A helical minibinder on the sheet and flanking loops of a PsbP domain

The surface covered by this binder is a β-sheet face bordered by flexible-looking loops and a helix, mixing hydrophobic side chains with charged ones. It belongs to a PsbP C-terminal domain-containing protein from Syntrophothermus.

Target sequence: MVGFSGFTSGSTKTYKNRAYGISLEYPREWKKKEGDKGVIVMFLAPKDAGSSMFQPNFNITVQELSGTETDLDQYVQSMTEKEKEIIPSYRLETIEAAELAGQPARRIVFTSKQGYVNLKVVQLCTLLGTRAYALTFAAEENGFDELWPAAEGMIGSFAVS

Starting binder, 63 residues: MSNKEYMAYAQLFLALLIREAVAGKSIEAIKKSLEDFIENFIDDEEDKKLFKEYAKELLEKNK

Predicted structure:
């Protein structure tokens, strides 16, 4: 297997959650916070990363499916409709076909404004079994590209067993 | 917690609210879910109060 992440050897830790059968690699210097209530885990980038107003972060969320969201496009449509309703100044930039943990996925990119903070968000969403998984990286729009390679590596290392 | 960390957690709260809304939960159920999440996820008591007020404002804006 050729190198598939931007991570340097020894620069990462492995997160595992046996209840959901998931794992991923994340940068050693990021702070890990175990979640609750549909948030599996949150990783916070170092405070000196990115711009001054928002701590860049990566989270993994999960939702049990009711059986009415049986295909990925319908689920993503429902999710983005609610995001547009709820997230301040939401602007959907793209939805593209992608792959996550070897499964068909959608990569959603949007911008928003939280107070005076301009955010850029990338979400990777997939359906697997009875669950929808979403991997979300958020950072200030100004400075997003500096941290994106780390988030991309985290996404690429995400596995479900 | 710092202001930039607070903003990151607030963004996570929006994500949780959206997931609950996609699931079709009532406003009352969503309120309980957010309050329970705050109790379990936030360590500092003053921070819990801050996020409970934020959740209340968020729910009022979104019915």
């Amino acid at each position: 297997m050729v190198g598939f992440s931007g991570f340097t050897s020894g620069s990462t830790k492995t997160y595992k959650n046996r209840a959901y059968g998931i794992s991923l690699e994340y940068p050693r210097e990021w702070k890990k916070k175990e979640g609750d209530k549909g948030v599996i885990v949150m990783f916070l980038a170092p405070k000196d990363a990115g711009s001054s107003m928002f701590q860049p972060n990566f989270n993994i969320t999960v939702q049990e499916l009711s059986g009415t969201e049986t295909d990925l496009d319908q689920y993503v449509q429902s999710m983005t409709e609610k995001e547009k309703e709820i997230i301040p100044s939401y602007r959907l930039e793209t939805i593209e076909a992608a792959e996550l943990a070897g499964q068909p996925a959608r990569r959603i990119v949007f911008t928003s404004k939280q107070g005076y903070v301009n955010l850029k968000v990338v979400q990777l969403c997939t359906l697997l079994g009875t669950r929808a998984y979403a991997l979300t990286f958020a950072a200030e729009e100004n400075g997003f590209d500096e941290l994106w390679p780390a988030a991309e590596g985290m996404i690429g290392s995400f596995a479900v067993s | 917690m710092s202001n930039k960390e607070y903003m990151a957690y607030a963004q996570l709260f929006l994500a949780l609210l959206i997931r609950e809304a996609v699931a079709g939960k009532s406003i009352e159920a969503i309120k309980k879910s957010l309050e329970d999440f705050i109790e379990n996820f936030i360590d500092d008591e003053e921070d819990k109060k801050l996020f409970k007020e934020y959740a209340k404002e968020l729910l009022e804006k979104n019915k």

The binder's first helix runs from the target's K47–Q55 loop, across the sheet, to the target helix bearing K82 and I86. Its second helix lies beside target K33–V39. Every structure and binding outcome described here is computed, not measured. Each variant is compared with its parent, the best design so far, and all mutations are in the binder.

If the binder undergoes I18M/D43L, the complex is predicted to form far less readily. I18 rests against target E83, I86 and I87, whereas methionine touches K82 and E83 and leaves both isoleucines. Leucine at loop position 43 cannot keep the salt bridge to target K33. Either loss could be responsible.

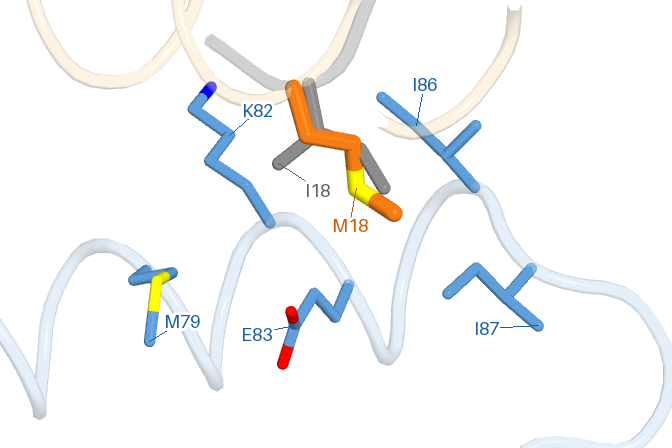
I18M beside target M79, K82, E83, I86 and I87, with the old side chain gray, the new one orange and target residues blue. Only one of the repeated predictions is pictured each time, with dashes for its possible hydrogen bonds; the description keeps to bonds found in a majority of the models.

The L16Q/N62W variant is judged about equal to the parent in predicted binding, and is not kept. Q16 adds hydrogen bonds to the backbone of target K37 and V39, perhaps only replacing bonds to water. W62, in the third helix, meets target I86 just as asparagine does.

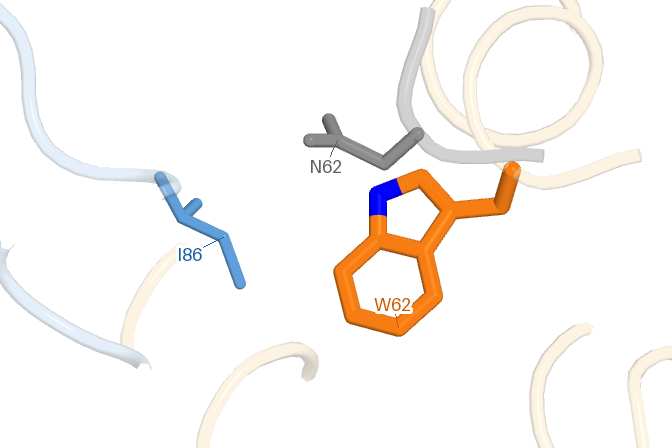
N62W near target I86, with the old binder laid onto the new pose.

With Q11K/D43T, the modelled interaction is severely undermined, and no reliable complex emerges. In the parent, Q11 lies against target F54. Lysine may bring an unwelcome charge to that aromatic contact, while threonine removes the charge that pairs with target K33.

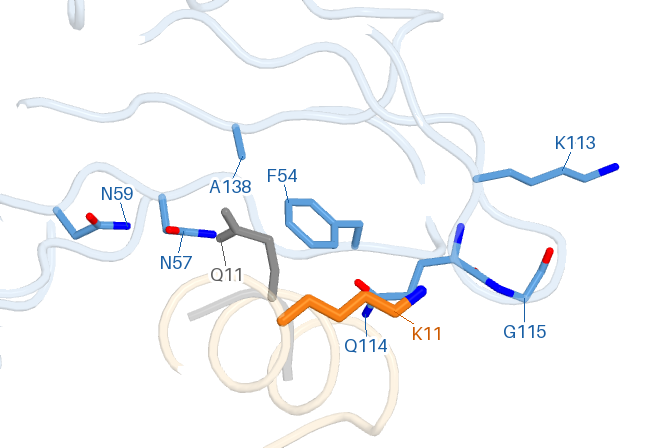
Q11K laid onto the parent's pose, near target F54, N57, N59 and Q114.

It seems that K4I/E5D/F41M is unfavorable to predicted binding. K4 donates hydrogen bonds to the backbone of target K47 and S51; isoleucine cannot, and touches only M53 and F54. D5 gains a salt bridge to target K47, while M41 loses phenylalanine's contact with target M42. The new ion pair evidently does not offset the other changes.

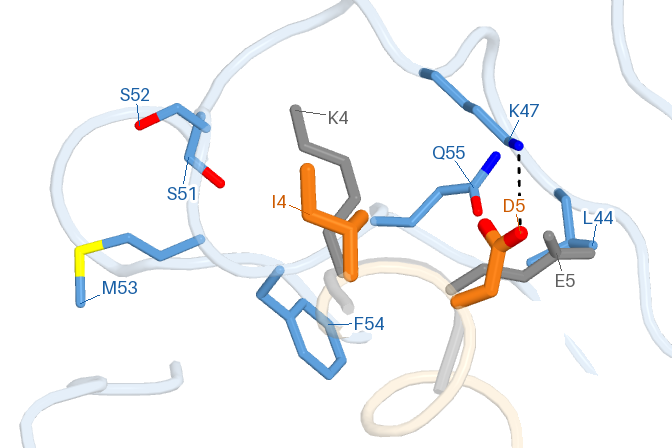
K4I and E5D beside target L44, K47 and S51–Q55.

As for Y9L/F41D, the binder is expected to hold the target far more loosely, and its placement becomes uncertain. Both original rings lean on target M42. Removing them together probably strips hydrophobic cover, and aspartate may also be repelled by target E34.

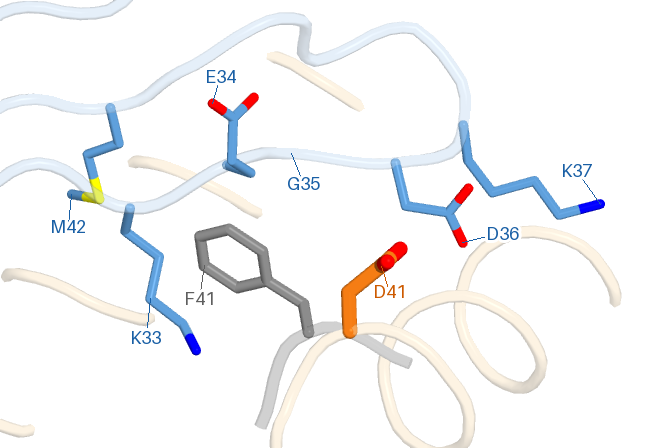
F41D laid onto the parent's pose, near target K33–K37 and M42.

Following E5R/F37W/F41P, predicted binding is greatly reduced, with no dependable structure to inspect. Proline could distort the second helix where F41 makes a backbone hydrogen bond to target K33. Tryptophan might also crowd the target's D36–V39 loop, and R5 would sit near target K31 and K47.

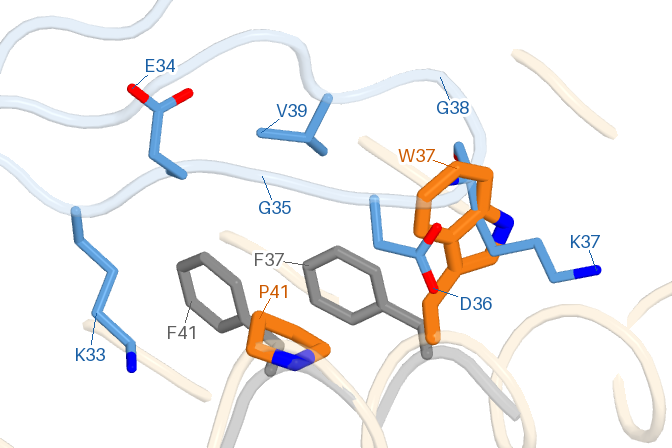
F41P and F37W laid onto the parent's pose, along target K33–V39.

If the binder takes E5I/D43T, the complex is expected to form less readily. I5 gains a hydrophobic contact with target L44, where glutamate only grazes the surface, but T43 scarcely reaches target K33. Every variant lacking D43 has fared worse, which suggests that its salt bridge matters, although none changes it alone.

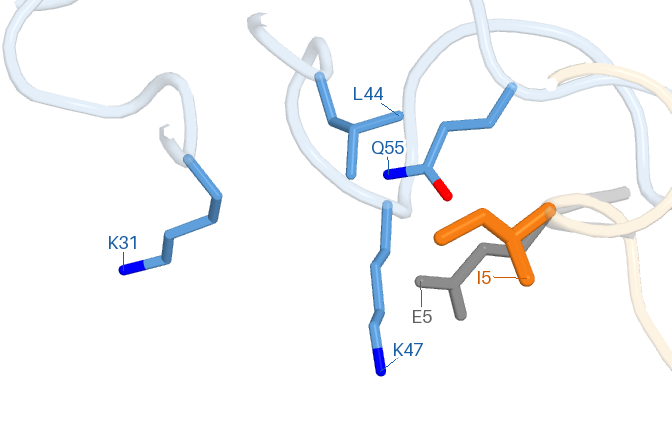
E5I among target K31, L44, K47 and Q55.

The K4F/F41Y variant is judged worse than the parent in modelled binding. F4 still lies along the target's K47–Q55 loop, but lacks the amine that bonds to its backbone, so filling the space is apparently insufficient. Y41 adds another cost, perhaps, as it retains only target G35 among its neighbors.

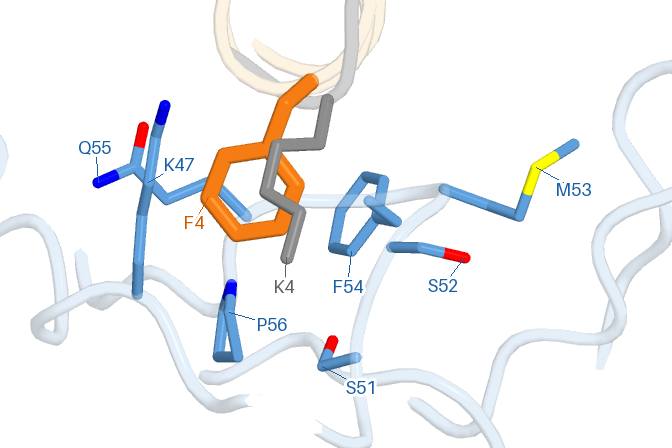
K4F against target K47 and S51–P56.

With Y9F/S33T/F41L, the predicted interaction is reinforced, and this variant becomes the parent. F9, lacking the hydroxyl, touches target K33 as well as M42. L41 stays against target E34 and G35, and binder T33 has no lasting contact. A less polar ring over M42 is a plausible benefit, but the three effects cannot be separated.

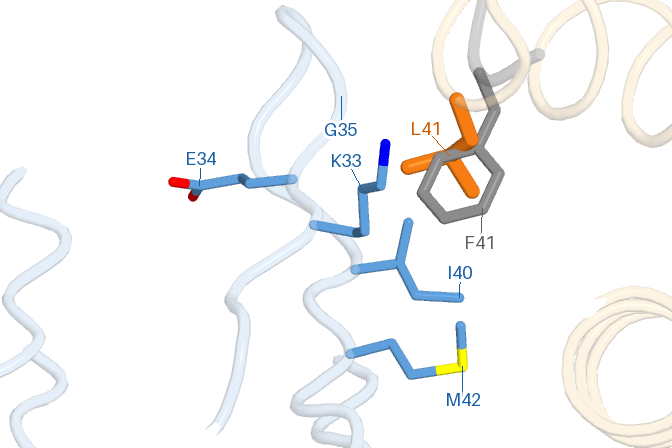
F41L beside target K33, E34, G35, I40 and M42.

It seems that A15L/V22A is favorable to predicted binding, and both mutations are carried forward. A15 makes no stable contact, whereas leucine reaches lightly toward target E83, I87, F110, Q123 and T136. A22 keeps target S78 and K82 but gives up Y75 and M79. Adding bulk in one place and trimming it about two turns later may seat the helix better.

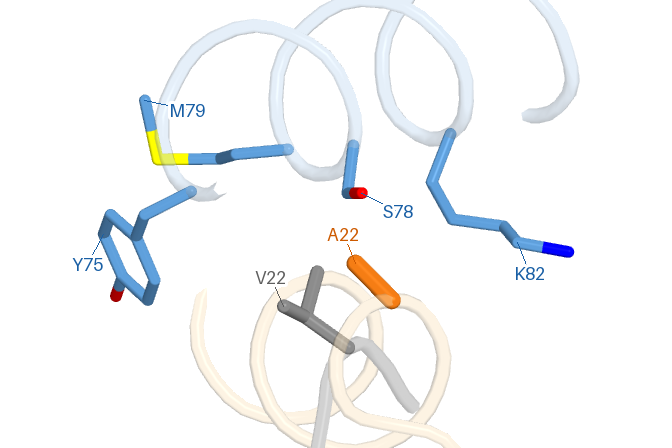
V22A facing target Y75, S78, M79 and K82.

As for L15A/A21S/K25Y, predicted binding is far weaker, and the complex is no longer well defined. The variant withdraws the new leucine, puts a hydroxyl where A21 meets target K82, and removes the amine by which K25 bonds to the backbone of target E64. Earlier parents tolerate A15, so that reversal alone may not explain the drop.

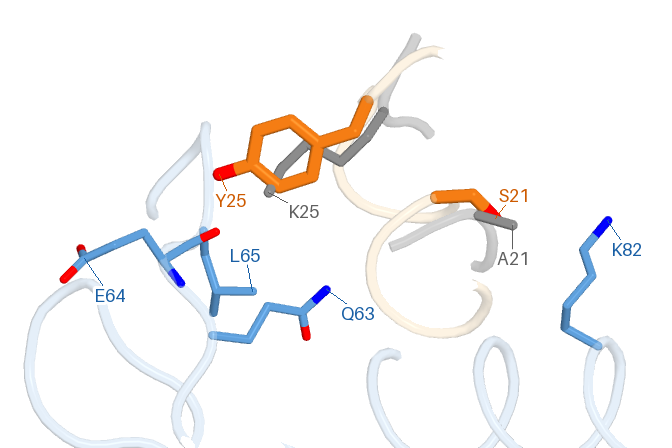
K25Y and A21S laid onto the parent's pose, near target Q63, E64, L65 and K82.

Following K4R/A22V, computed binding is reduced. Arginine preserves lysine's hydrogen bonds to the backbone of target K47, A49 and S51. V22 regains target Y75, yet binder R19 loses its contact with target M79 and its hydrogen bond to T136. Suspicion therefore falls on the valine.

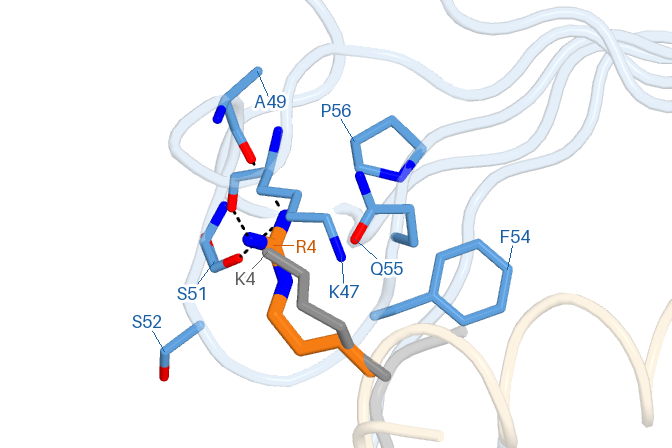
K4R within the target loop, showing K47, A49, S51, S52, F54 and Q55.

If the binder undergoes K4T/L12N/L15K, the complex is predicted to form far less readily, and no trustworthy arrangement is found. Threonine is probably too short to replace lysine in the target loop. Asparagine puts a polar group where L12 covers target V39, M42 and N59, and K15 would bring charge toward target I87 and F110.

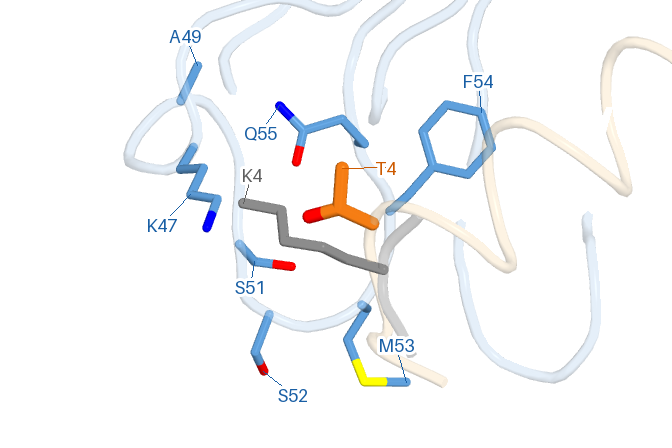
K4T laid onto the parent's pose, near target K47, A49 and S51–Q55.

The A22V/N62Y variant is judged worse in predicted binding. Y62 simply retains target I86, and V22 touches the same S78 and K82 as alanine. Binder R19 again loses target M79 and T136, and binder E20 loses its hydrogen bond to target Q63, as though the branched valine nudges the helix aside.

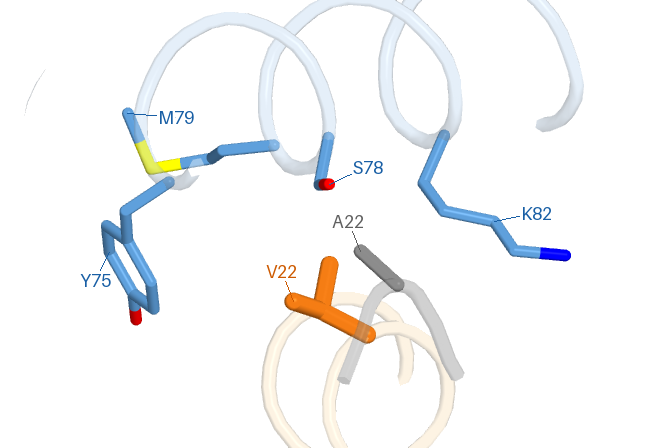
A22V beside target Y75, S78, M79 and K82.

With E5R/I18R/E20S, the modelled interaction is badly undermined, leaving the binder's position unresolved. Arginine replaces the hydrophobic I18 beside target I86, I87 and the positively charged K82, a likely mismatch. Serine may be too short to take over E20's bond to target Q63, and R5 replaces a residue with only marginal contacts.

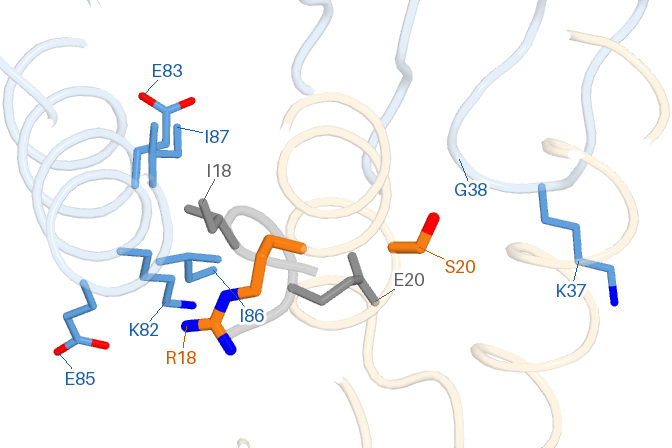
I18R and E20S, with target K37, G38, K82, E83, I86 and I87.

It seems that L12A/F37L/N40D is about neutral for predicted binding, so the parent stays. A12 keeps only target M42, and binder L37 meets target I40 instead of V39. D40 forms hydrogen bonds to the backbone of target D36 and K37, but sits close to the like charge of that aspartate. Gains and losses may cancel.

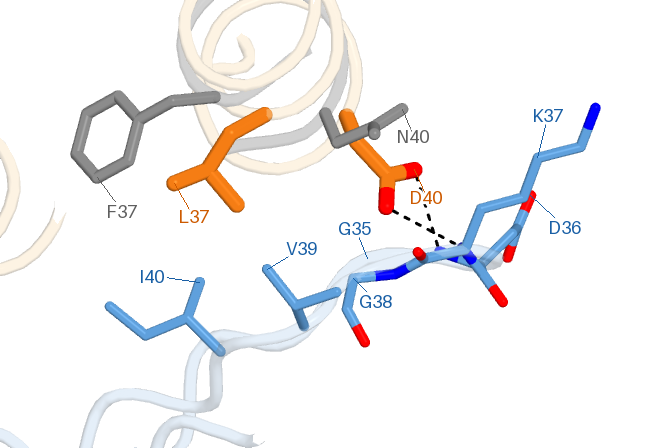
N40D and F37L along target G35–I40.

As for A22V/I30V, the binder is expected to hold the target more loosely. Position 30 has no persistent target contact with either side chain, and V22 gains no new partner. Binder R19 once more parts from target M79 and T136, strengthening the inference that this parent needs a small residue at 22.

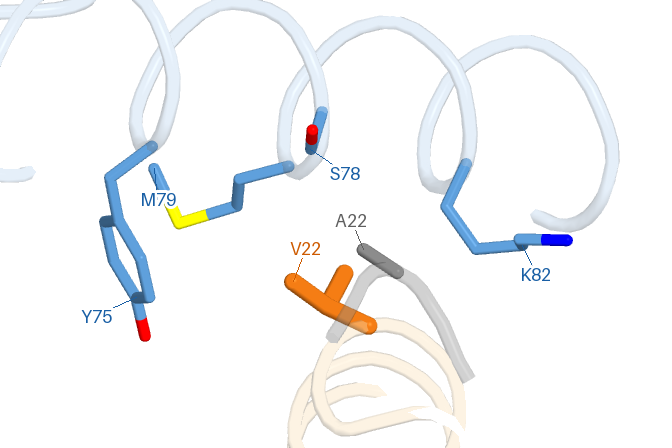
A22V near target Y75, S78, M79 and K82.

Following N3E/K4R, predicted binding is essentially unaltered, and the parent is retained. Neither residue at position 3 engages the target. R4 keeps lysine's loop contacts and adds a hydrogen bond to target Q55. This supports valine as the liability in K4R/A22V.

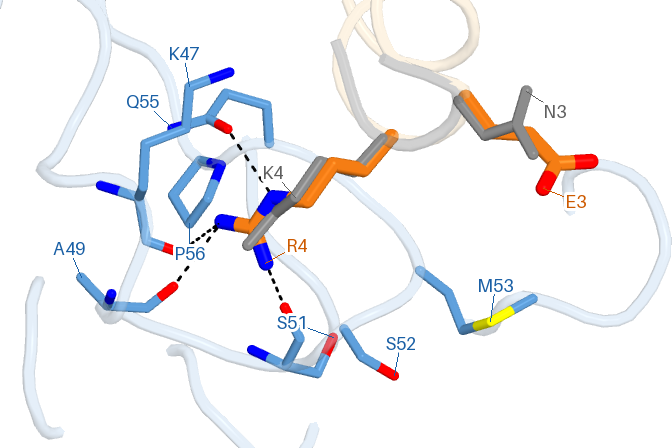
K4R and N3E by target K47, A49, S51–M53, Q55 and P56.

If the binder takes K4R/D36S, the complex is expected to form about as readily, and the parent again stands. R4 repeats its bond to target Q55. Binder S36 contacts target K37 and bonds to its backbone, where aspartate only brushes it. These extra hydrogen bonds bring no evident advantage.

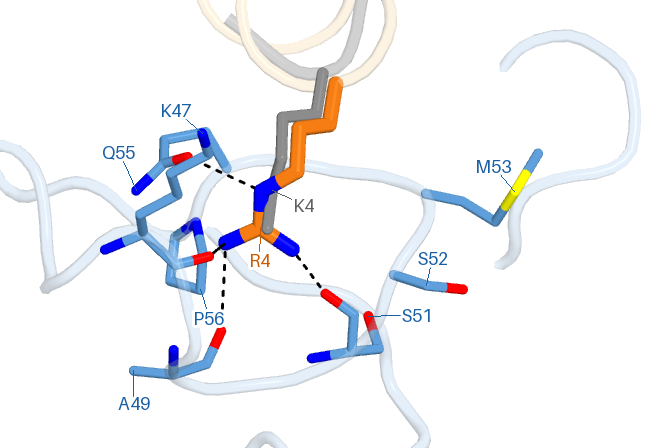
K4R with target K47, A49, S51–M53, Q55 and P56.

The best design overall combines Y9F/S33T/F41L with A15L/V22A. Its predicted binding is far better than that of the starting binder, and its interface is modelled with confidence.

Final sequence: MSNKEYMAFAQLFLLLLIREAAAGKSIEAIKKTLEDFIENLIDDEEDKKLFKEYAKELLEKNK

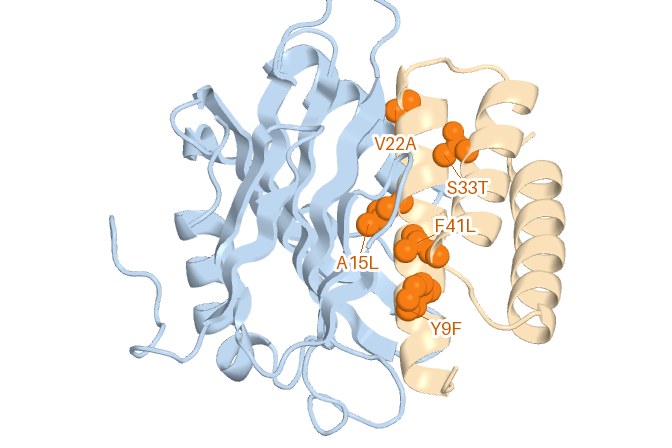
The final complex, with the target pale blue, the binder pale orange and side chains that differ from the start as orange spheres.

The predictions favor a first helix anchored by lysine or arginine at binder position 4, donating hydrogen bonds to the target's K47–S51 backbone. Along that helix they favor F9 over target M42 and L44, Q11 against target F54, and I18 against target I86 and I87, with L15 paired with a small A22. Binder R19, never mutated, bonds to target T61 and T136, while E20 and K25 reach target Q63 and E64. Beside target K33, the preferred binder residues are a hydrophobic L41 and an acidic D43.

The predictions disfavor hydrophobic or short residues at binder position 4, positive charge at 11, 15 or 18, valine at 22 alongside L15, aspartate or proline at 41, and loss of the charge at 43. Because mutations always come in groups, these preferences remain inferences. Additional hydrogen bonds at the rim and a larger residue at 62 offer no clear predicted gain.